User: The target is a bacterial dihydrofolate reductase: MSYSIIAAIGKNNELGINNQLIWSLPNDLKFFKEKTTGKTIIMGRKTFESLPRMLPKRKHIVLSSKNTFPEEVECFKSLEELFEKYNDSEEEIFVIGGASVYKSFLEYATKLYLTEIDAECKNADAYFPKFDKNNYEKEFLSENKDNEITYKHILYKRK

The starting minibinder is: SELLEEAEELYDEMMELFDKILELAKDDEDIIKANNIFRLFLMVYIDADDDEVDLEEILEYMSKYKPLAEELYEKLEEEEEQ

A model of the two together, with the target as the first chain:
């Protein structure tokens, strides 16, 4: 099995404020849909609760100490439980947030799909974890501009 | 289809409302709240042209965000008048 992180971050690794994403980027949402459709997605409780609905054609896994989710959602209380069940899987699994879940998966992820936004937010209270870029090969995927905000889709592949 | 045209009309209404909100919003908190409402709306809308989705269900989810945006707009209008 392989873990891919997918996240949108500001210049200073800003993820959000008050459990909300900072920027509205329609073409980044299309990129997210393209990468994750047909895949399994892993998230924390707050990220799951922030979704507008269950995302079509994606299997939802939530990391949470309490399973209060619909039956079609798979809930694990720890990374160890998740790894034990999926150790024989060969599928690509996407980690979609939030900040603590990104931090937990950073050492296991072989790919980081980062949307690097050319903007800052001084009031952000959630940040993507810092990582050593020397451990990764950087690949430019695309560049876009939404609502006067420029951003790039970058793939970091672990060496 | 008529349902897809309906979704596109709701999209146009929401984008116009988003523009009005951003013209009035003065602080980062209101701007971030507006961006979040419209991001969630867009997450549902992007599935509207997928042949395999239930478009009536998509419209139902999209419709939930218009009152939220209208509430924010009305709040901002009242603050401007004071």
């Amino acid at each position: 099995m392989s873990y891919s992180i997918i996240a949108a971050i500001g210049k200073n690794n800003e993820l959000g404020i008050n459990n909300q994403l900072i920027w509205s980027l329609p073409n980044d949402l299309k990129f997210f849909k393209e990468k994750t459709t047909g895949k399994t997605i892993i998230m924390g409780r707050k990220t799951f609760e922030s979704l507008p609905r269950m995302l079509p054609k994606r299997k939802h896994i939530v990391l949470s100490s309490k399973n209060t989710f619909p039956e079609e959602v798979e809930c694990f209380k720890s990374l160890e439980e998740l790894f034990e069940k999926y150790n024989d899987s060969e599928e690509e699994i996407f980690v979609i947030g939030g900040a603590s879940v990104y931090k937990s998966f950073l050492e296991y992820a072989t790919k980081l799909y980062l949307t690097e936004i050319d903007a800052e937010c001084k009031n952000a209270d959630a940040y993507f974890p810092k990582f050593d870029k020397n451990n990764y090969e950087k690949e430019f995927l695309s560049e876009n501009k939404d609502n006067e905000i420029t951003y790039k889709h970058i793939l970091y592949k672990r060496k | 289809s008529e349902l897809l045209e309906e979704a596109e009309e709701l999209y146009d209404e929401m984008m116009e409302l988003f523009d009005k909100i951003l013209e009035l919003a003065k602080d980062d908190e209101d701007i971030i709240k507006a961006n979040n409402i419209f991001r969630l709306f867009l997450m549902v809308y992007i599935d509207a042209d997928d042949d395999e989705v239930d478009l009536e269900e998509i419209l139902e989810y999209m419709s939930k965000y218009k009152p939220l945006a209208e509430e924010l707009y009305e709040k901002l209008e009242e603050e401007e008048e004071q």

Where does it sit?

Expert: Its second helix lies along the target's Ile17 to Ser24 loop, the helix bearing Pro26, Leu29 and Lys33, and the loop around Pro52 and Arg53. All structures here are predicted, and every binding outcome is computed from their interfaces, not measured.

User: Binder Met43 touches target Leu29 and Pro52. What does M43L do?

Expert: Predicted affinity is lower. Leucine keeps target Pro52 and meets Leu55 but loses Leu29, perhaps because it lacks methionine's reach.

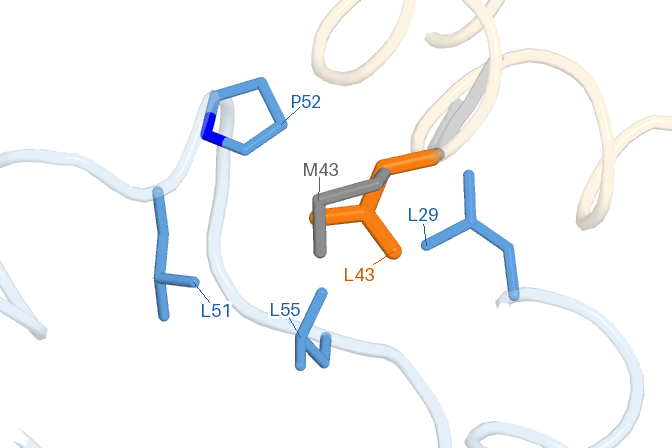
M43L, old side chain gray and new orange, with target Leu29, Leu51, Pro52 and Leu55 in blue. Here and below, any dashes link polar atoms that lie close in one sampled model; a bond that most other predictions lack is treated as absent in the text.

User: Binder Glu52 forms a salt bridge with target Lys57. How about E52R?

Expert: This mutant comes out behind in the prediction. Arginine puts a positive charge beside that lysine, probably turning attraction into repulsion.

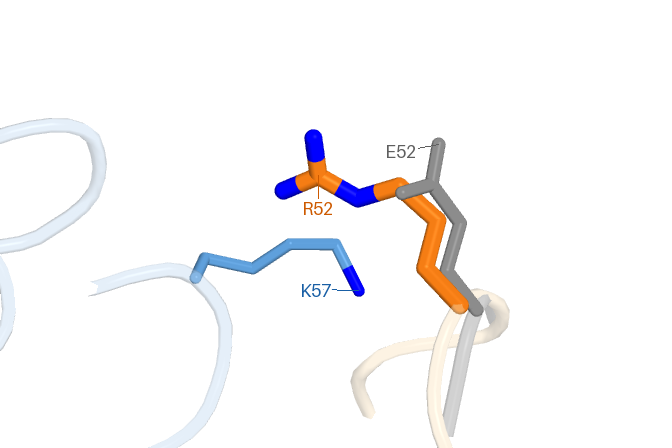
E52R beside target Lys57.

User: And N36Y+V44Y? Binder Asn36 touches target Gln20, while binder Val44 meets target Pro52 and Arg53.

Expert: The modelled interface deteriorates. Binder Tyr36 keeps target Gln20, but binder Tyr44 retains only target Arg53. Binder Met43 and Tyr61 lose target Leu29 and Arg53 respectively, despite gains elsewhere. The added bulk may shift the helix, though neither mutation can be blamed alone.

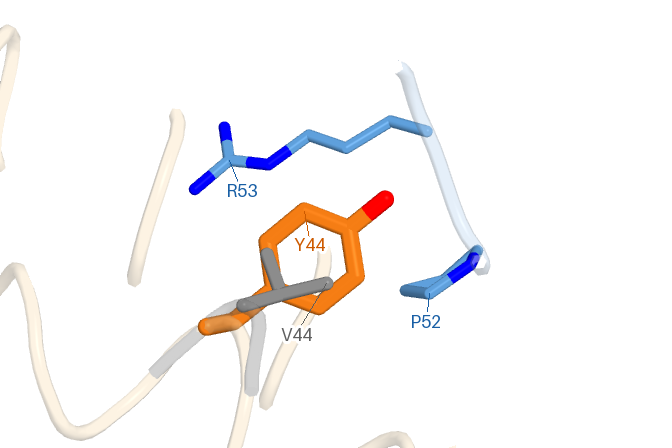
V44Y with target Pro52 and Arg53.

User: Binder Asn35 hydrogen-bonds to the backbone of target Ile22 and touches Ser24. What happens with N35H?

Expert: The modelled interaction gets stronger, and this mutant replaces the start as the incumbent. Histidine rests against target Trp23 and hydrogen-bonds to both backbone and side chain of Ser24. A polar ring seems to suit this loop, even though binder Glu52 loses its salt bridge.

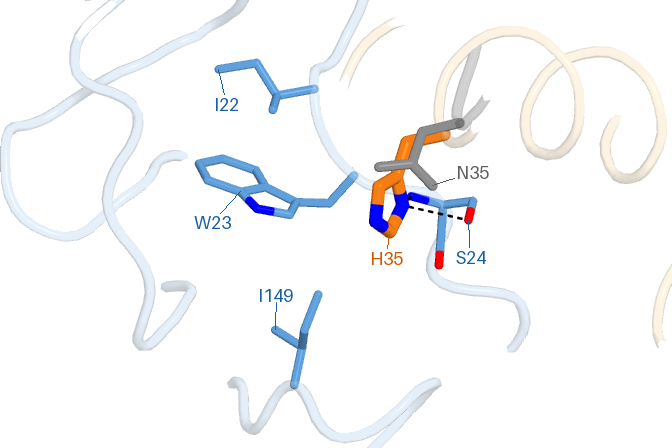
N35H among target Ile22, Trp23, Ser24 and Ile149.

User: Binder Asp28 now only grazes target Asn123. What about D28E?

Expert: Predicted affinity is about the same, so the incumbent stays. Glutamate touches and hydrogen-bonds to that asparagine, but restraining a longer side chain may offset the gain.

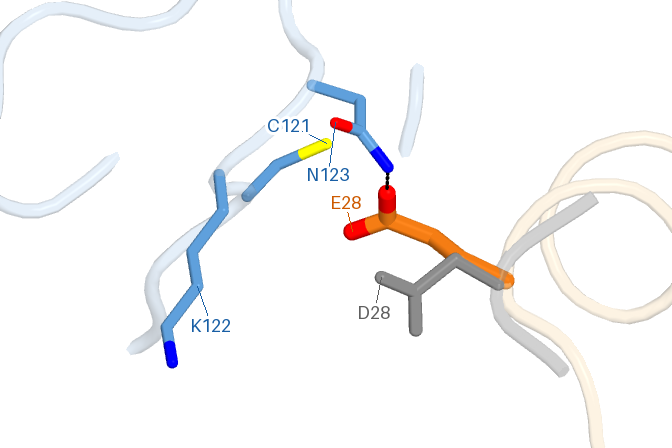
D28E near target Cys121, Lys122 and Asn123.

User: Binder Asp47 forms salt bridges with target Lys33 and Arg53 and touches Pro56; binder Tyr65 skims target Pro52. How does D47N+Y65W fare?

Expert: The pair is disfavored by the calculation. Asparagine keeps target Pro56 and hydrogen-bonds to Arg58 but forfeits the salt bridges, while tryptophan lies against target Pro52. Lost charge pairing is a plausible cause, though the mutations are not separated.

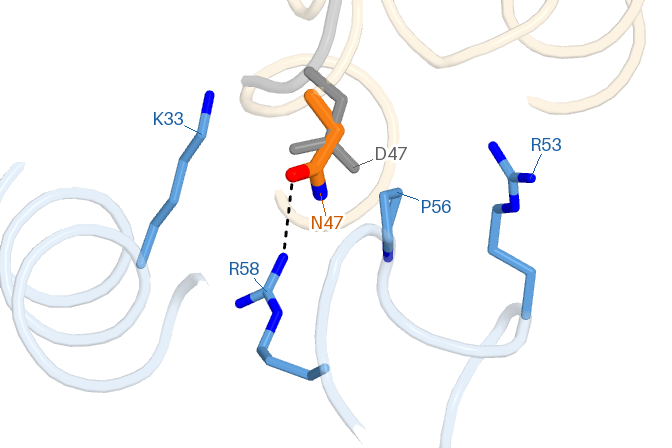
D47N with target Lys33, Arg53, Pro56 and Arg58.

User: Binder Ile46 contacts target Leu29 and Lys33, with a backbone hydrogen bond to the latter. What does I46V give?

Expert: Predicted affinity is far lower. Valine preserves the contacts with target Lys33 but no longer reaches Leu29. That hydrophobic contact appears important, and new salt bridges to target Lys57 do not compensate.

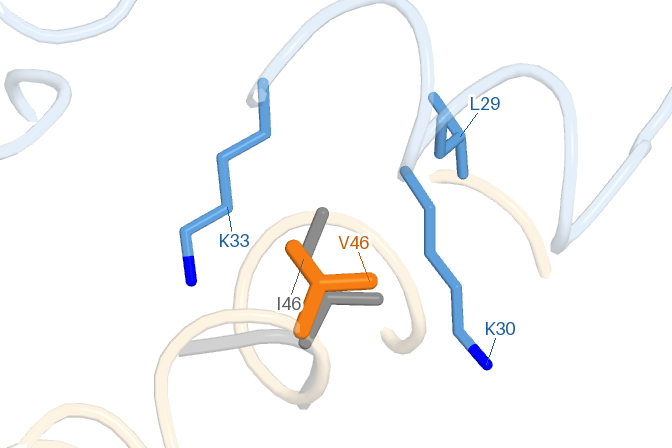
I46V beside target Leu29, Lys30 and Lys33.

User: Binder His35 touches target Trp23 and hydrogen-bonds to Ser24. And H35V?

Expert: The modelled interaction gets weaker. Valine contacts target Ile22, Trp23 and Ser24 without those hydrogen bonds, suggesting that nonpolar contact alone is a poor substitute here.

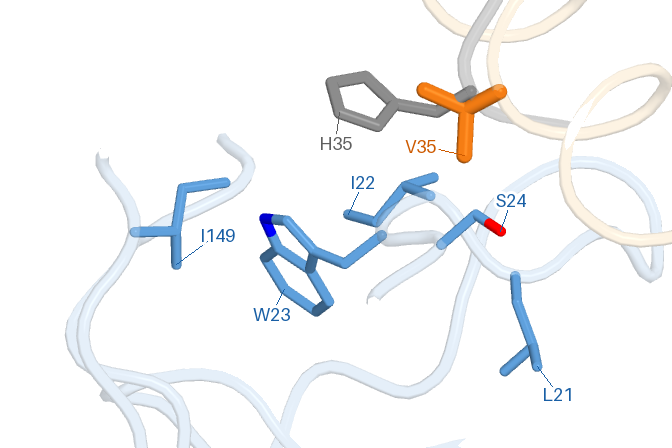
H35V among target Leu21, Ile22, Trp23 and Ser24.

User: Binder Phe18, in the first helix, brushes target Ser24 and Asn147. What about F18Y?

Expert: The prediction is essentially level, and the incumbent stays. Tyrosine remains just as peripheral, so its hydroxyl apparently finds no useful partner.

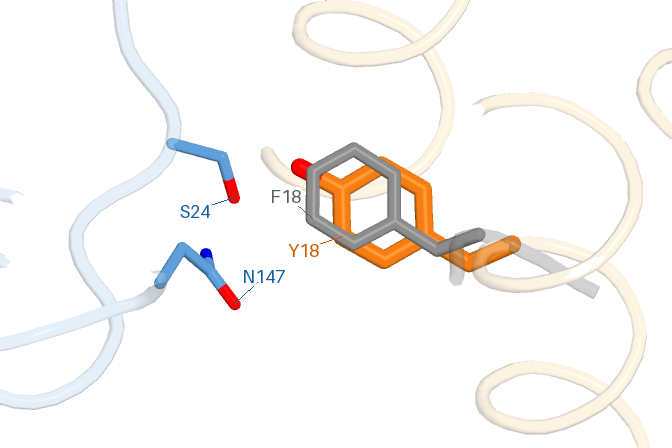
F18Y near target Ser24 and Asn147.

User: Binder Tyr65 makes glancing contact with target Pro52. How does Y65V do?

Expert: It comes out behind in the prediction. Valine has no lasting target contact, binder Arg39 loses target Ser24 and Leu29, and binder Asp50 switches from target Lys33 to Lys57. The ring may help position the binder despite its light touch.

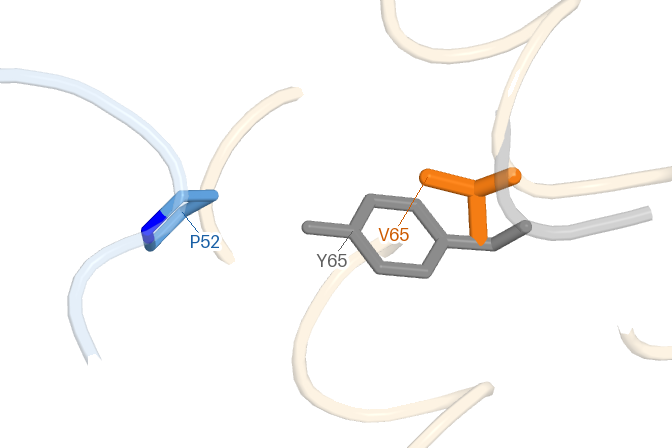
Y65V with target Pro52.

User: Binder Leu42 sits against target Pro26 and Leu29. What follows from L42T?

Expert: The modelled interface improves, making this the incumbent, with His35 retained. The smaller, more polar threonine touches the same residues, so the contacts do not explain the gain.

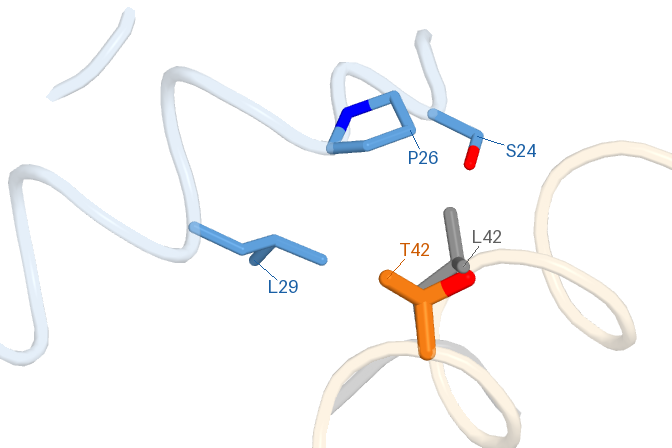
L42T beside target Ser24, Pro26 and Leu29.

User: In this incumbent, binder Asp28 hydrogen-bonds to target Asn123. What does D28E do here?

Expert: Predicted affinity hardly moves, and the mutation is not kept. Glutamate makes the same bond, so the two acids seem interchangeable.

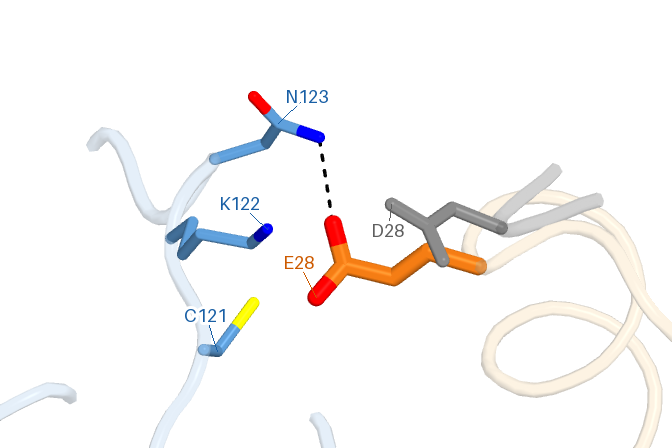
D28E alongside target Cys121, Lys122 and Asn123.

User: And D28E+F38D? Binder Asp28 has that hydrogen bond, and binder Phe38 touches target Ser24 and Pro26.

Expert: The calculation favors this mutant, which becomes the incumbent. Binder Glu28 touches and bonds to target Asn123, while binder Asp38 and the backbone of Arg39 hydrogen-bond to target Ser24. Binder Glu57 gains a salt bridge to target Arg53, and binder Tyr65 settles against target Pro52. Since D28E alone is neutral, F38D probably drives the gain through polar contact with the serine, though a joint effect remains possible.

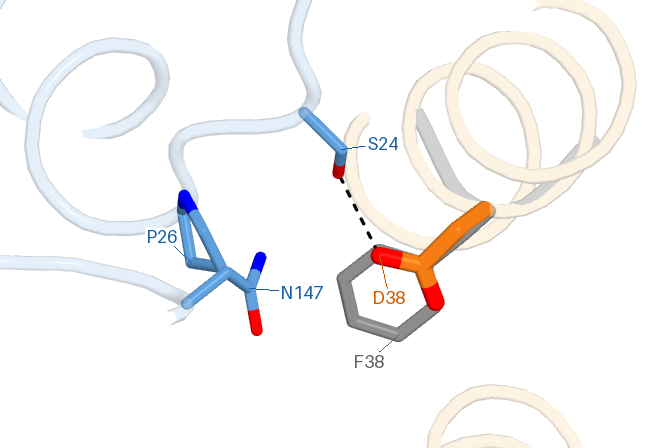
F38D with target Ser24, Pro26 and Asn147.

User: Binder Leu40 and Tyr65 both contact target Pro52. What about L40H+Y65F?

Expert: The modelled interaction gets much weaker. Both new residues still touch target Pro52, and the histidine hydrogen-bonds to the backbone of target Ser50. However, binder His35 loses target Trp23, and binder His35 and Arg39 each lose a hydrogen bond to target Ser24. Changes at one loop may unsettle the other, but neither mutation is isolated.

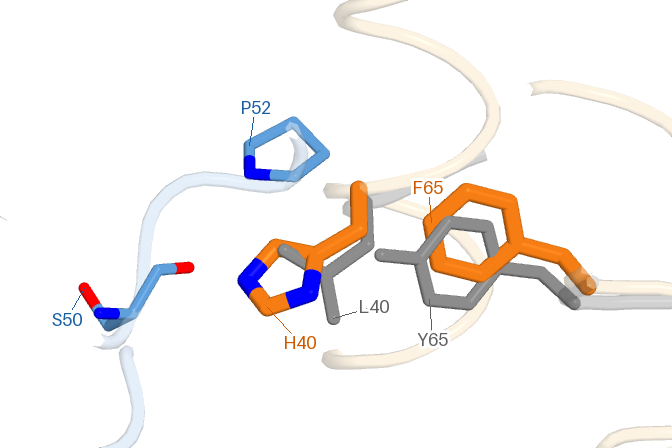
L40H+Y65F near target Ser50 and Pro52.

User: Binder Glu29 has no consistent partner on the target. How does E29F fare?

Expert: It is disfavored by the calculation. Phenylalanine reaches target Ile17, but binder His35 and Arg39 lose interactions with target Ser24, which may outweigh the contacts gained.

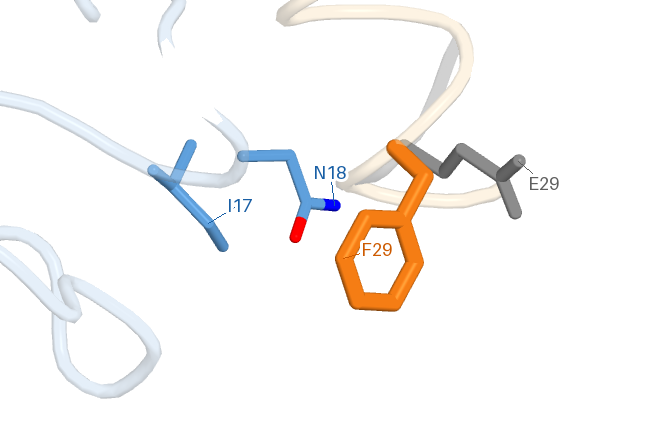
E29F beside target Ile17 and Asn18.

User: Which design is best overall?

Expert: The one carrying D28E+N35H+F38D+L42T, with a confidently modelled interface and far higher predicted affinity than the start: SELLEEAEELYDEMMELFDKILELAKDEEDIIKAHNIDRLFTMVYIDADDDEVDLEEILEYMSKYKPLAEELYEKLEEEEEQ

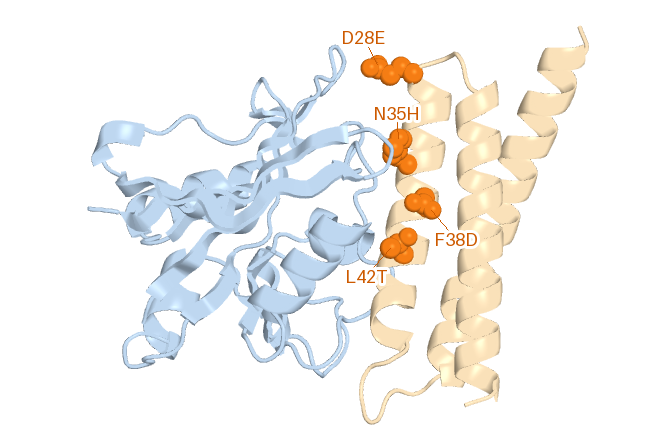
The final complex, target pale blue and binder pale orange, with side chains that differ from the start as orange spheres.

User: What does this target want from a binder?

Expert: The predictions favor a helix with a hydrophobic middle and polar flanks. Binder Met43 and especially Ile46 supply nonpolar side chains long enough to reach target Leu29, while threonine is preferred to leucine at binder position 42. Binder Leu40, Val44 and Tyr65 surround target Pro52.

On one flank, the calculation favors hydrogen bonds to target Ser24 from binder His35, Asp38 and Arg39. On the other, it favors acids, such as binder Asp47 and Glu52, near target Lys33, Arg53 and Lys57. Binder positions 18 and 28 tolerate conservative swaps.

The predictions argue against shortening binder residues 43, 46 or 65, placing valine at 35, facing target Lys57 with a positive charge, or adding contacts at the expense of those around target Ser24.